# Substitutions in a minibinder against ribosomal silencing factor RsfS

The target was ribosomal silencing factor RsfS from Bacteroidota.

Target sequence: MRKKDRSTSSLQYSKTGLVIDSIQDKKGEDIVVLNLEHIPDTASNQFIICQADSTTQVRAIANNIIDRLDDEMNEVPYSKEGLDRCEWVLVDYIDTVIHIFTKEKRNFYQLEDLWHDAVMEAIPNIN

Starting binder sequence: MSELEKKKEKVDKKLDELIEKYEKIEDSEEDRDKVITYMIFKWLLKRMDSIEEAELFFEIINQ

Predicted complex (target, then binder):
């Protein structure tokens, strides 16, 4: 007899999943994951890009990602950029780089369009 | 401060000046792409551990 029951309480969180959850905790929206692994000579394996409505919210998202990755996975960022203005924050974990924009700057720069050959996954917003 | 750190700080400061300059020019895709490029350079600069690489970045951004 084959059992198909998978316990929903045993969901396994990856680093990518934890970052996405940390963004959503602070109401970050329009999360996109760009897989760069097949592109030669990139400096990273993936980008995670999201947006927020204000610089205050951008900072809250960035801090939550940093705190949760430290607390739950014992990872600290290699480097950070943009926290002085919080219009575009970059948090570098080497294999993964997180980009957090205000909505206005996300629309202006359209950073994901520069990676035309990336495999893109859009993460549904939660309500 | 090491010579590498001094060079990286100089390059990083120049990149900040360039970003500020091109963010004020509000109307061209070329100027937007320069801001993106300079932000990417700031990211890569922090990963560098070679004075030669930092000098190359400085030469590129001063073309």
């Amino acid at each position: 007899m084959r059992k198909k029951d998978r316990s929903t309480s045993s969901l396994q969180y990856s680093k990518t999943g934890l970052v996405i959850d940390s963004i959503q905790d602070k109401k970050g929206e329009d999360i996109v994951v760009l897989n760069l692994e097949h592109i030669p000579d990139t400096a990273s394996n993936q980008f995670i890009i999201c947006q927020a409505d204000s610089t205050t919210q951008v900072r809250a998202i960035a801090n939550n990602i940093i705190d949760r990755l430290d607390d739950e996975m014992n990872e600290v960022p290699y480097s950070k950029e943009g926290l002085d203005r919080c219009e575009w924050v970059l948090v570098d974990y080497i294999d993964t780089v997180i980009h957090i924009f205000t909505k206005e700057k996300r629309n202006f720069y359209q950073l994901e369009d520069l990676w035309h050959d990336a495999v893109m996954e859009a993460i549904p917003n939660i309500n | 401060m090491s010579e590498l750190e001094k060079k990286k700080e100089k390059v990083d400061k120049k990149l900040d000046e360039l970003i500020e300059k091109y963010e004020k020019i509000e109307d061209s895709e070329e100027d937007r792409d320069k801001v993106i490029t300079y932000m990417i350079f700031k990211w890569l600069l922090k990963r560098m551990d070679s004075i030669e690489e930092a000098e190359l970045f400085f030469e590129i951004i001063n073309q």

All structures and binding effects here were predicted rather than measured, so experiments might show something different.

## 1. Lys46→Asp

In the starting design, the first baseline, Lys46 on binder helix 2 lay against target Ser79, hydrogen-bonded to the Lys80 backbone and formed a salt bridge with Glu81. Computed binding went down with aspartate in its place. The variant could not be placed reliably on the target, but a short, acidic side chain would probably forfeit both polar interactions and face a like charge in Glu81.

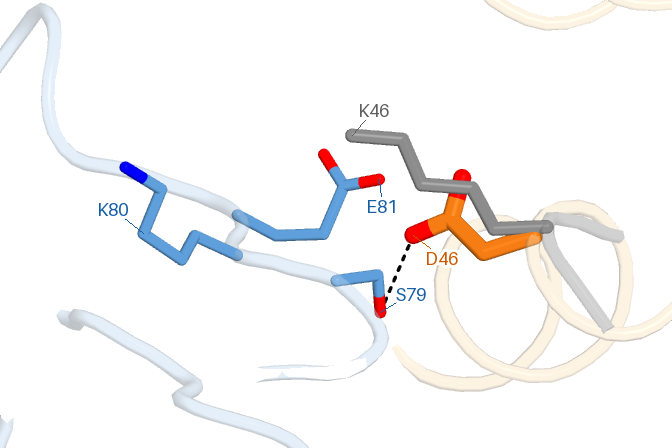
Lys46→Asp, with the old side chain in gray, the new one in orange, and target Ser79, Lys80 and Glu81 in blue. Here and below, any dashes link polar atoms that lie close in one sampled model; the discussion ignores those that don't recur across predictions.

## 2. Trp43→Tyr

Binder Trp43, on helix 2, touched target Ala43, Ser44, Phe47, Leu90, Asp92 and Val97, with a hydrogen bond to Asp92. Tyrosine left predicted affinity about the same, and the baseline was kept.

The smaller ring reached only Leu90, Asp92 and Val97, without the hydrogen bond. Nearby, binder Arg47 traded packing against target Ala43 for a hydrogen bond to Ser44. Tryptophan's extra contacts apparently brought little net benefit.

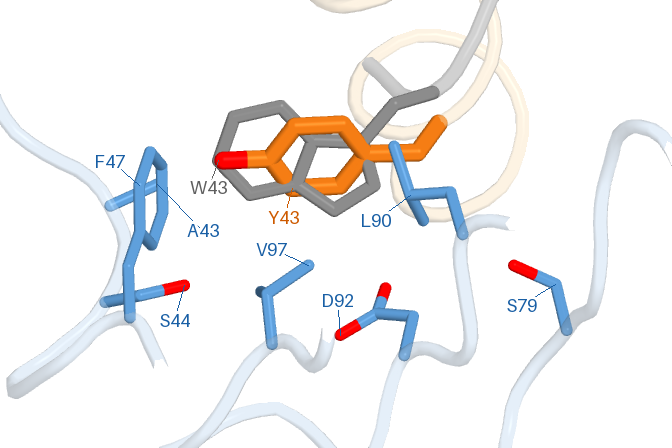
Trp43→Tyr among target residues including Phe47, Leu90, Asp92 and Val97.

## 3. Ile36→Tyr

This variant put tyrosine at binder Ile36, a helix 2 residue that rested against target Trp88 and Tyr109. Predicted affinity fell sharply. No dependable bound arrangement emerged, so the new contacts were unknown. A plausible reading is that this hydrophobic spot suited a compact aliphatic side chain and could not accommodate a long ring with a polar tip.

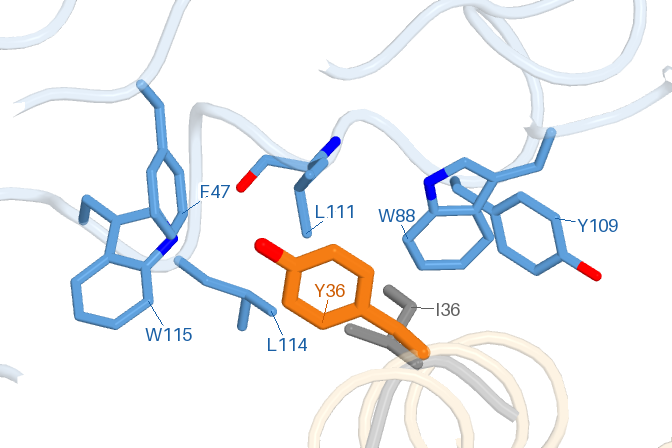
Ile36→Tyr laid onto the baseline's pose, near target Trp88, Tyr109, Leu111 and Leu114.

## 4. Arg47→Trp

Arg47 on binder helix 2 formed a salt bridge with target Asp92, hydrogen-bonded to the backbones of Ala43 and Ile94, and leaned against those two residues and Tyr78. Tryptophan here was computed to be unfavorable. The binder's placement became uncertain. A rigid, neutral indole cannot pair with a carboxylate as arginine does, and it probably could not replace the backbone hydrogen bonds either.

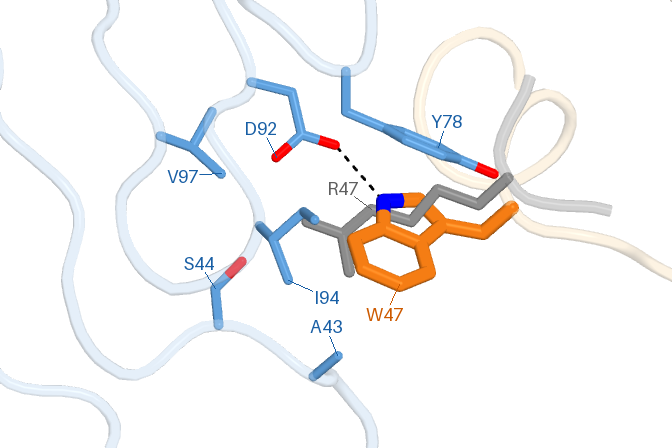
Arg47→Trp with target Ala43, Tyr78, Asp92 and Ile94.

## 5. Lys42→Thr

Threonine replaced binder Lys42, which lay along target Glu81 from helix 2 and made a salt bridge with it. Computed binding went down by a large margin, and the modelled complex was too uncertain to interpret. Losing the charge and reach needed for Glu81 was the likely cause, although β-branched threonine is also a poorer helix former than lysine.

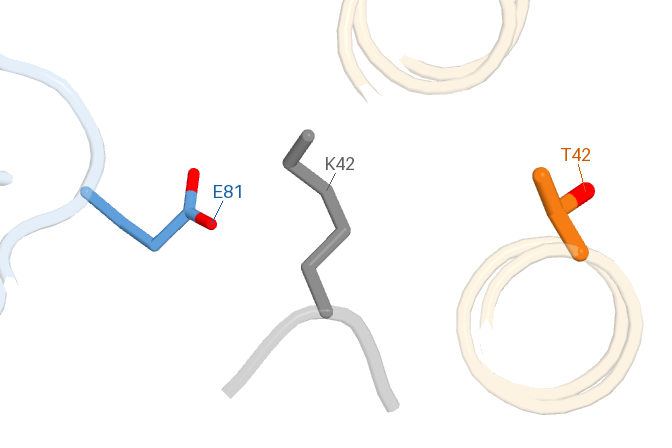
Lys42→Thr superimposed on the baseline's pose, beside target Glu81.

## 6. Val35→Phe

Val35, on binder helix 2, touched target Tyr109. With phenylalanine there, predicted affinity fell steeply. The variant had no trustworthy position on the target. An aromatic neighbor does not guarantee room for another ring, and this one may have crowded the surface that valine fitted.

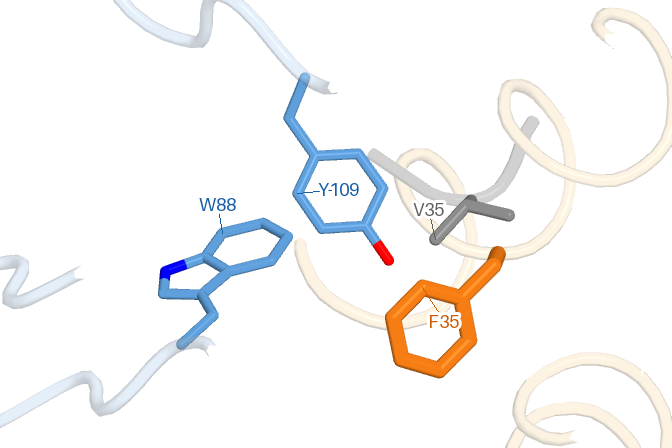
Val35→Phe next to target Trp88 and Tyr109.

## 7. Asp33→Lys

Binder Asp33 sat on helix 2 without any consistent contact with the target. Reversing its charge with lysine was computed to be unfavorable, and the bound geometry was left in doubt. The contacts did not explain this result, and the starting design remained the baseline.

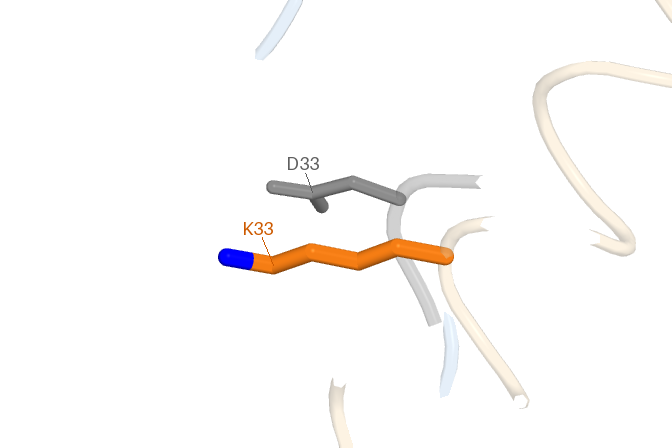
Asp33→Lys, with no target residue close enough to be drawn.

## 8. Ile40→Phe

Ile40, also on binder helix 2, had no lasting contact with the target and was changed to phenylalanine. Predicted affinity rose, and this variant became the baseline.

The new ring packed against target Trp88, Leu111 and Trp115. It seemed to reach a hydrophobic patch that the shorter isoleucine had left unfilled, burying nonpolar surface without bringing along a polar group in need of a partner.

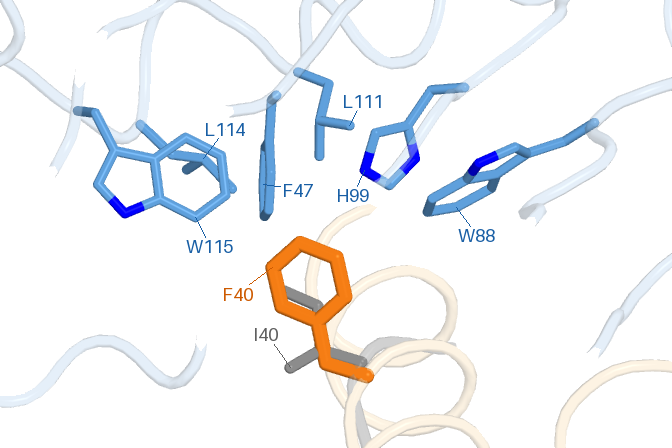
Ile40→Phe with target Phe47, Trp88, His99, Leu111 and Trp115.

## 9. Glu20→Asp

On binder helix 1, Glu20 only grazed target Arg85. Shortening it to aspartate made essentially no difference to computed binding, so the substitution was not carried forward.

Asp20 did form a salt bridge with Arg85, and binder Glu23 gained a hydrogen bond to target Tyr109. These polar pairings may have done little more than repay the cost of displacing water.

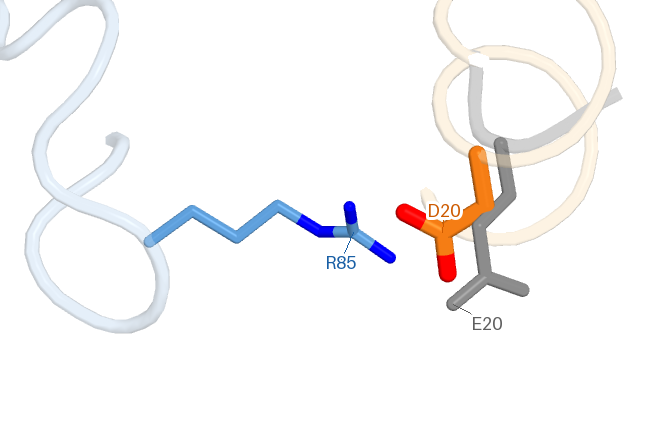
Glu20→Asp alongside target Arg85.

## 10. Phe40→Tyr

This substitution added a hydroxyl to binder Phe40, whose ring lay against target Trp88, Leu111 and Trp115. It was computed to be strongly unfavorable. Tyrosine kept only the Trp115 contact, and binder Met39 lost its packing against target Glu81. The hydroxyl was probably hard to fit or bury in this largely nonpolar patch, shifting the ring away from its partners.

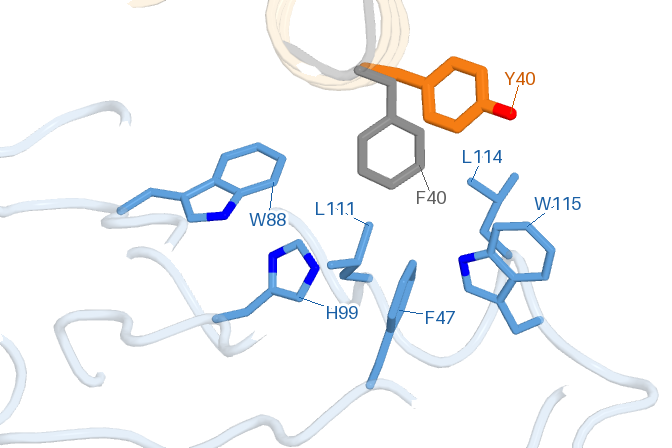
Phe40→Tyr amid target residues including Trp88, Leu111 and Trp115.

## 11. Lys46→Arg

In the current baseline, binder Lys46 touched target Ser79 and Glu81, formed a salt bridge with Glu81, and made backbone hydrogen bonds involving Tyr78 and Lys80. When it became arginine, computed binding went down.

Arginine retained the Ser79 contact and the salt bridge but lost the hydrogen bonds and the packing against Glu81, while binder Glu23 gained a hydrogen bond to target Tyr109. Positive charge alone appeared insufficient, with lysine's slimmer tip probably fitting better.

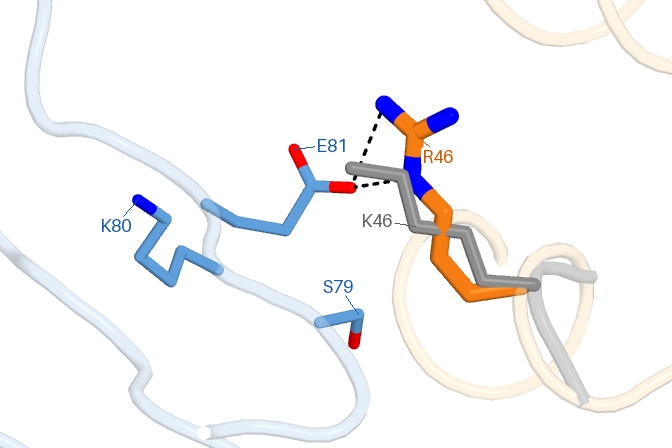
Lys46→Arg facing target Ser79, Lys80 and Glu81.

## 12. Trp43→Met

Methionine replaced binder Trp43, which still contacted target Ala43, Ser44, Phe47, Leu90, Asp92 and Val97 and hydrogen-bonded to Asp92. Computed binding went up, and Met43 joined Phe40 in the baseline.

Methionine touched just Leu90, Asp92 and Val97. Elsewhere, binder Ile36 reached target Leu111, and binder Glu23 gained a salt bridge with target Lys105 and a hydrogen bond to Tyr109. Tyrosine at position 43 had touched the same residues without benefit, though before Phe40 was present. Methionine's flexibility may therefore have helped the rest of the interface settle.

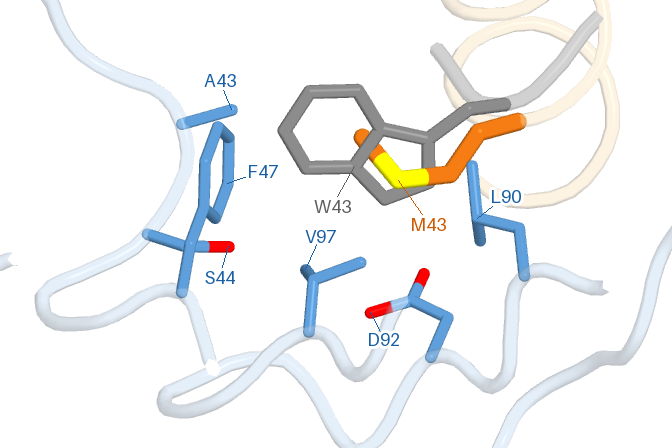
Trp43→Met with target Ala43, Ser44, Phe47, Leu90, Asp92 and Val97.

## 13. Arg32→Asn

Arg32 on binder helix 2 rested against the aromatic target residues Phe108 and Tyr109. Predicted affinity fell on changing it to asparagine.

Asn32 touched both and added a hydrogen bond to the Phe108 backbone. Binder Glu23 lost its salt bridge with target Lys105, but also its closeness to the like-charged Glu87. These mixed changes gave no clear explanation, though arginine's long chain and flat cationic end may have covered the aromatic surface better.

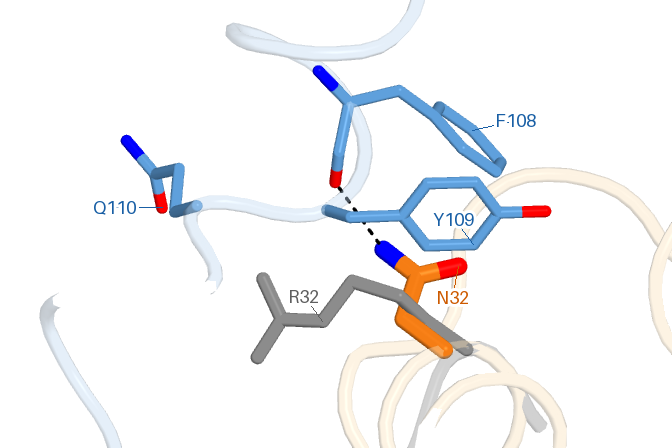
Arg32→Asn near target Phe108, Tyr109 and Gln110.

## 14. Met39→Trp

Binder Met39, on helix 2, packed against target Glu81, Trp88 and Leu90. With tryptophan in its place, computed binding went down a long way.

The indole kept those partners and added Gly82, but binder Lys46 lost its packing against target Glu81, and binder Asp16 came close to that same acidic residue. Binder Glu23 also parted from target Lys105 and Glu87. The bulky ring likely made its contacts at the expense of the surrounding fit.

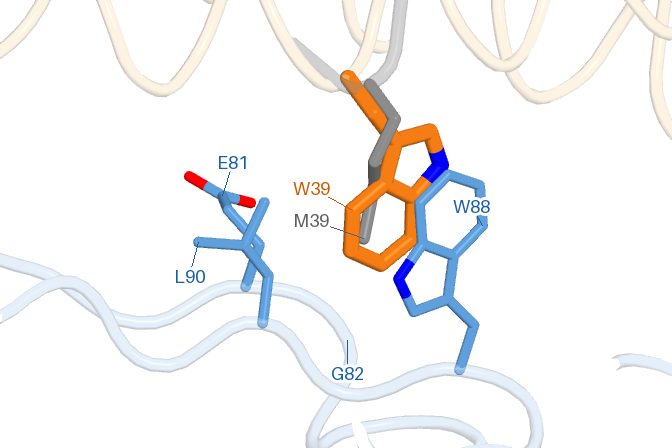
Met39→Trp with target Glu81, Gly82, Trp88 and Leu90.

## 15. Met39→Tyr

The same binder methionine, in contact with target Glu81, Trp88 and Leu90, was next changed to tyrosine. This was computed to be unfavorable, though less so than tryptophan.

Tyr39 kept Glu81 and Trp88 and hydrogen-bonded to the Trp88 backbone, but gave up Leu90. Binder Lys46 again lost its packing against target Glu81, and binder Glu23 its salt bridge with target Lys105. A rigid ring seemed unable to follow this surface as methionine did.

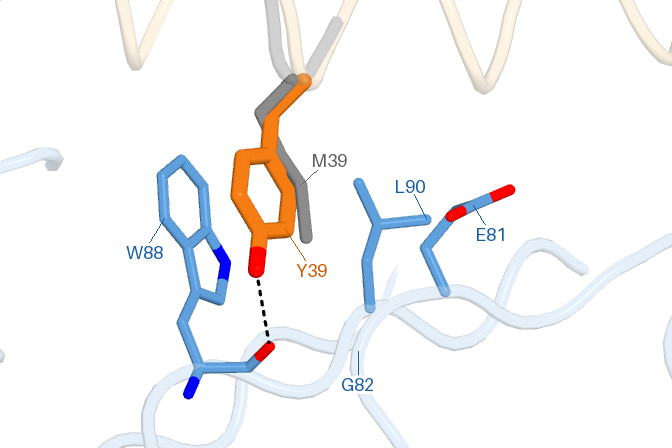
Met39→Tyr beside target Glu81, Gly82, Trp88 and Leu90.

## 16. Glu23→Tyr

Glu23 on binder helix 1 formed salt bridges with target Arg85 and Lys105 and a hydrogen bond to Tyr109, while sitting near negatively charged Glu87. Predicted affinity held roughly steady with tyrosine, and the baseline kept glutamate.

Tyr23 lay against Arg85 and Lys105 and hydrogen-bonded to Glu87, and binder Glu20 picked up a salt bridge with target Arg85. However, binder Met39 lost target Leu90, and binder Lys46 lost its hydrogen bond to target Lys80 and its packing against Glu81. The gains and losses plausibly cancelled.

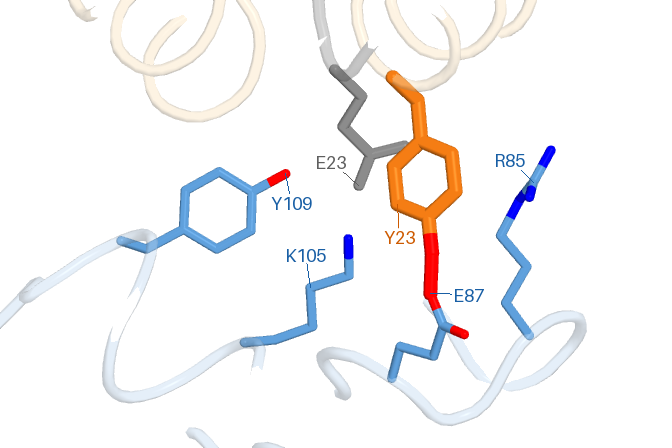
Glu23→Tyr among target Arg85, Glu87, Lys105 and Tyr109.

## 17. Phe57→Leu

Leucine replaced Phe57 on binder helix 3, where there was no persistent contact with the target. The substitution was computed to be favorable and entered the baseline alongside Phe40 and Met43.

Leu57 did not engage the target either, and binder Glu23 lost its salt bridge with target Lys105, so the contacts did not account for the gain. An effect on packing among the binder's own helices was one possibility.

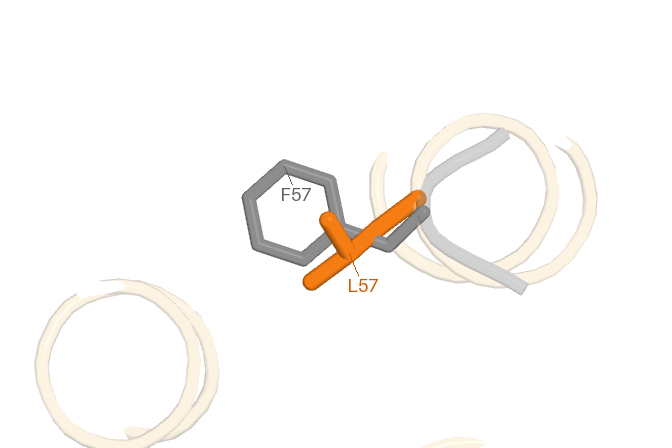
Phe57→Leu, with no target residue near enough to appear.

## 18. Lys46→Leu

Binder Lys46 still lay against target Ser79 and Glu81, with its hydrogen bond to the Lys80 backbone and its salt bridge to Glu81. On substitution with leucine, predicted affinity fell greatly.

Only the Ser79 contact survived, as a hydrocarbon side chain can supply neither polar interaction. Together with the aspartate and arginine variants, this suggested that the site depended on both lysine's charge and its shape.

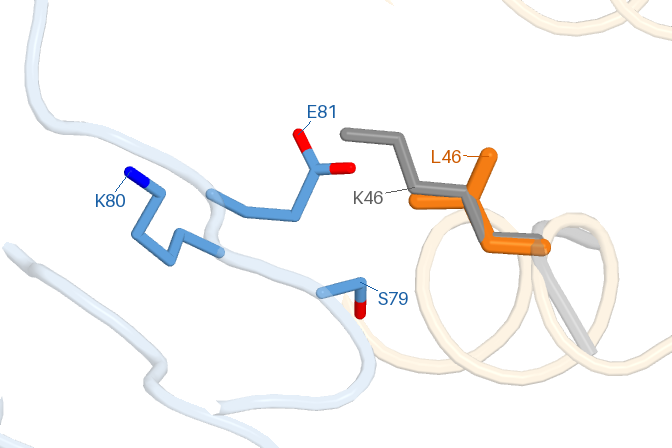
Lys46→Leu next to target Ser79, Lys80 and Glu81.

## 19. Met39→Lys

This variant placed lysine at binder Met39, which touched target Glu81, Trp88 and Leu90. Computed binding went down substantially, and no reliable complex was obtained. Although Glu81 offered an opposite charge, placing an ammonium group against hydrophobic Trp88 and Leu90 probably cost more than any pairing could return.

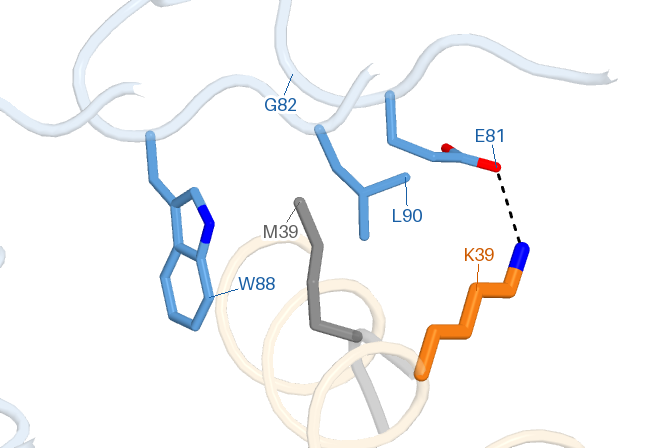
Met39→Lys near target Glu81, Gly82, Trp88 and Leu90.

## The best design and what the predictions favor

The best design combined Ile40→Phe, Trp43→Met and Phe57→Leu. Its predicted affinity was far above that of the starting design, and its interface was modelled with confidence.

Final binder sequence: MSELEKKKEKVDKKLDELIEKYEKIEDSEEDRDKVITYMFFKMLLKRMDSIEEAELLFEIINQ

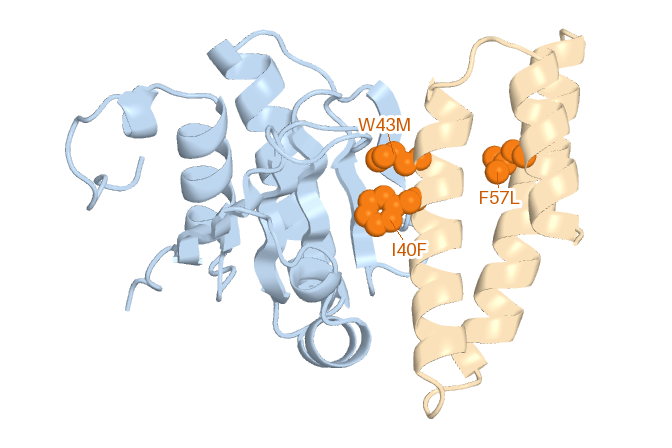
The whole final complex, with the target in pale blue, the binder in pale orange and the side chains that differ from the start as orange spheres.

Against RsfS, the predictions favor an interface carried by binder helix 2, with a closely fitted hydrophobic center. They prefer phenylalanine at binder position 40, which in the final complex met target Phe47, His99, Leu111 and Trp115. Flexible methionines suit position 39, against target Glu81, Trp88 and Leu90, and position 43, against target Leu90, Asp92 and Val97. Compact aliphatic side chains suit binder positions 35 and 36, beside target Tyr109.

Around that center, the predictions favor long, positively charged side chains: binder Lys42 and Lys46 for target Glu81, binder Arg47 for target Asp92 and nearby backbone groups, and binder Arg32 over target Phe108 and Tyr109. The substitutions tried on helix 1 mattered little. Positions without direct contacts still counted, with leucine preferred over phenylalanine at binder position 57 and aspartate over lysine at 33.

The predictions argue against aromatic rings at binder positions 35, 36 and 39, a buried charge at 39, a hydroxyl on the ring at 40, and replacing the flanking basic residues, even by arginine at 46. Additional contacts did not reliably raise predicted affinity, so a substitution is best judged together with its effects on the neighboring interactions.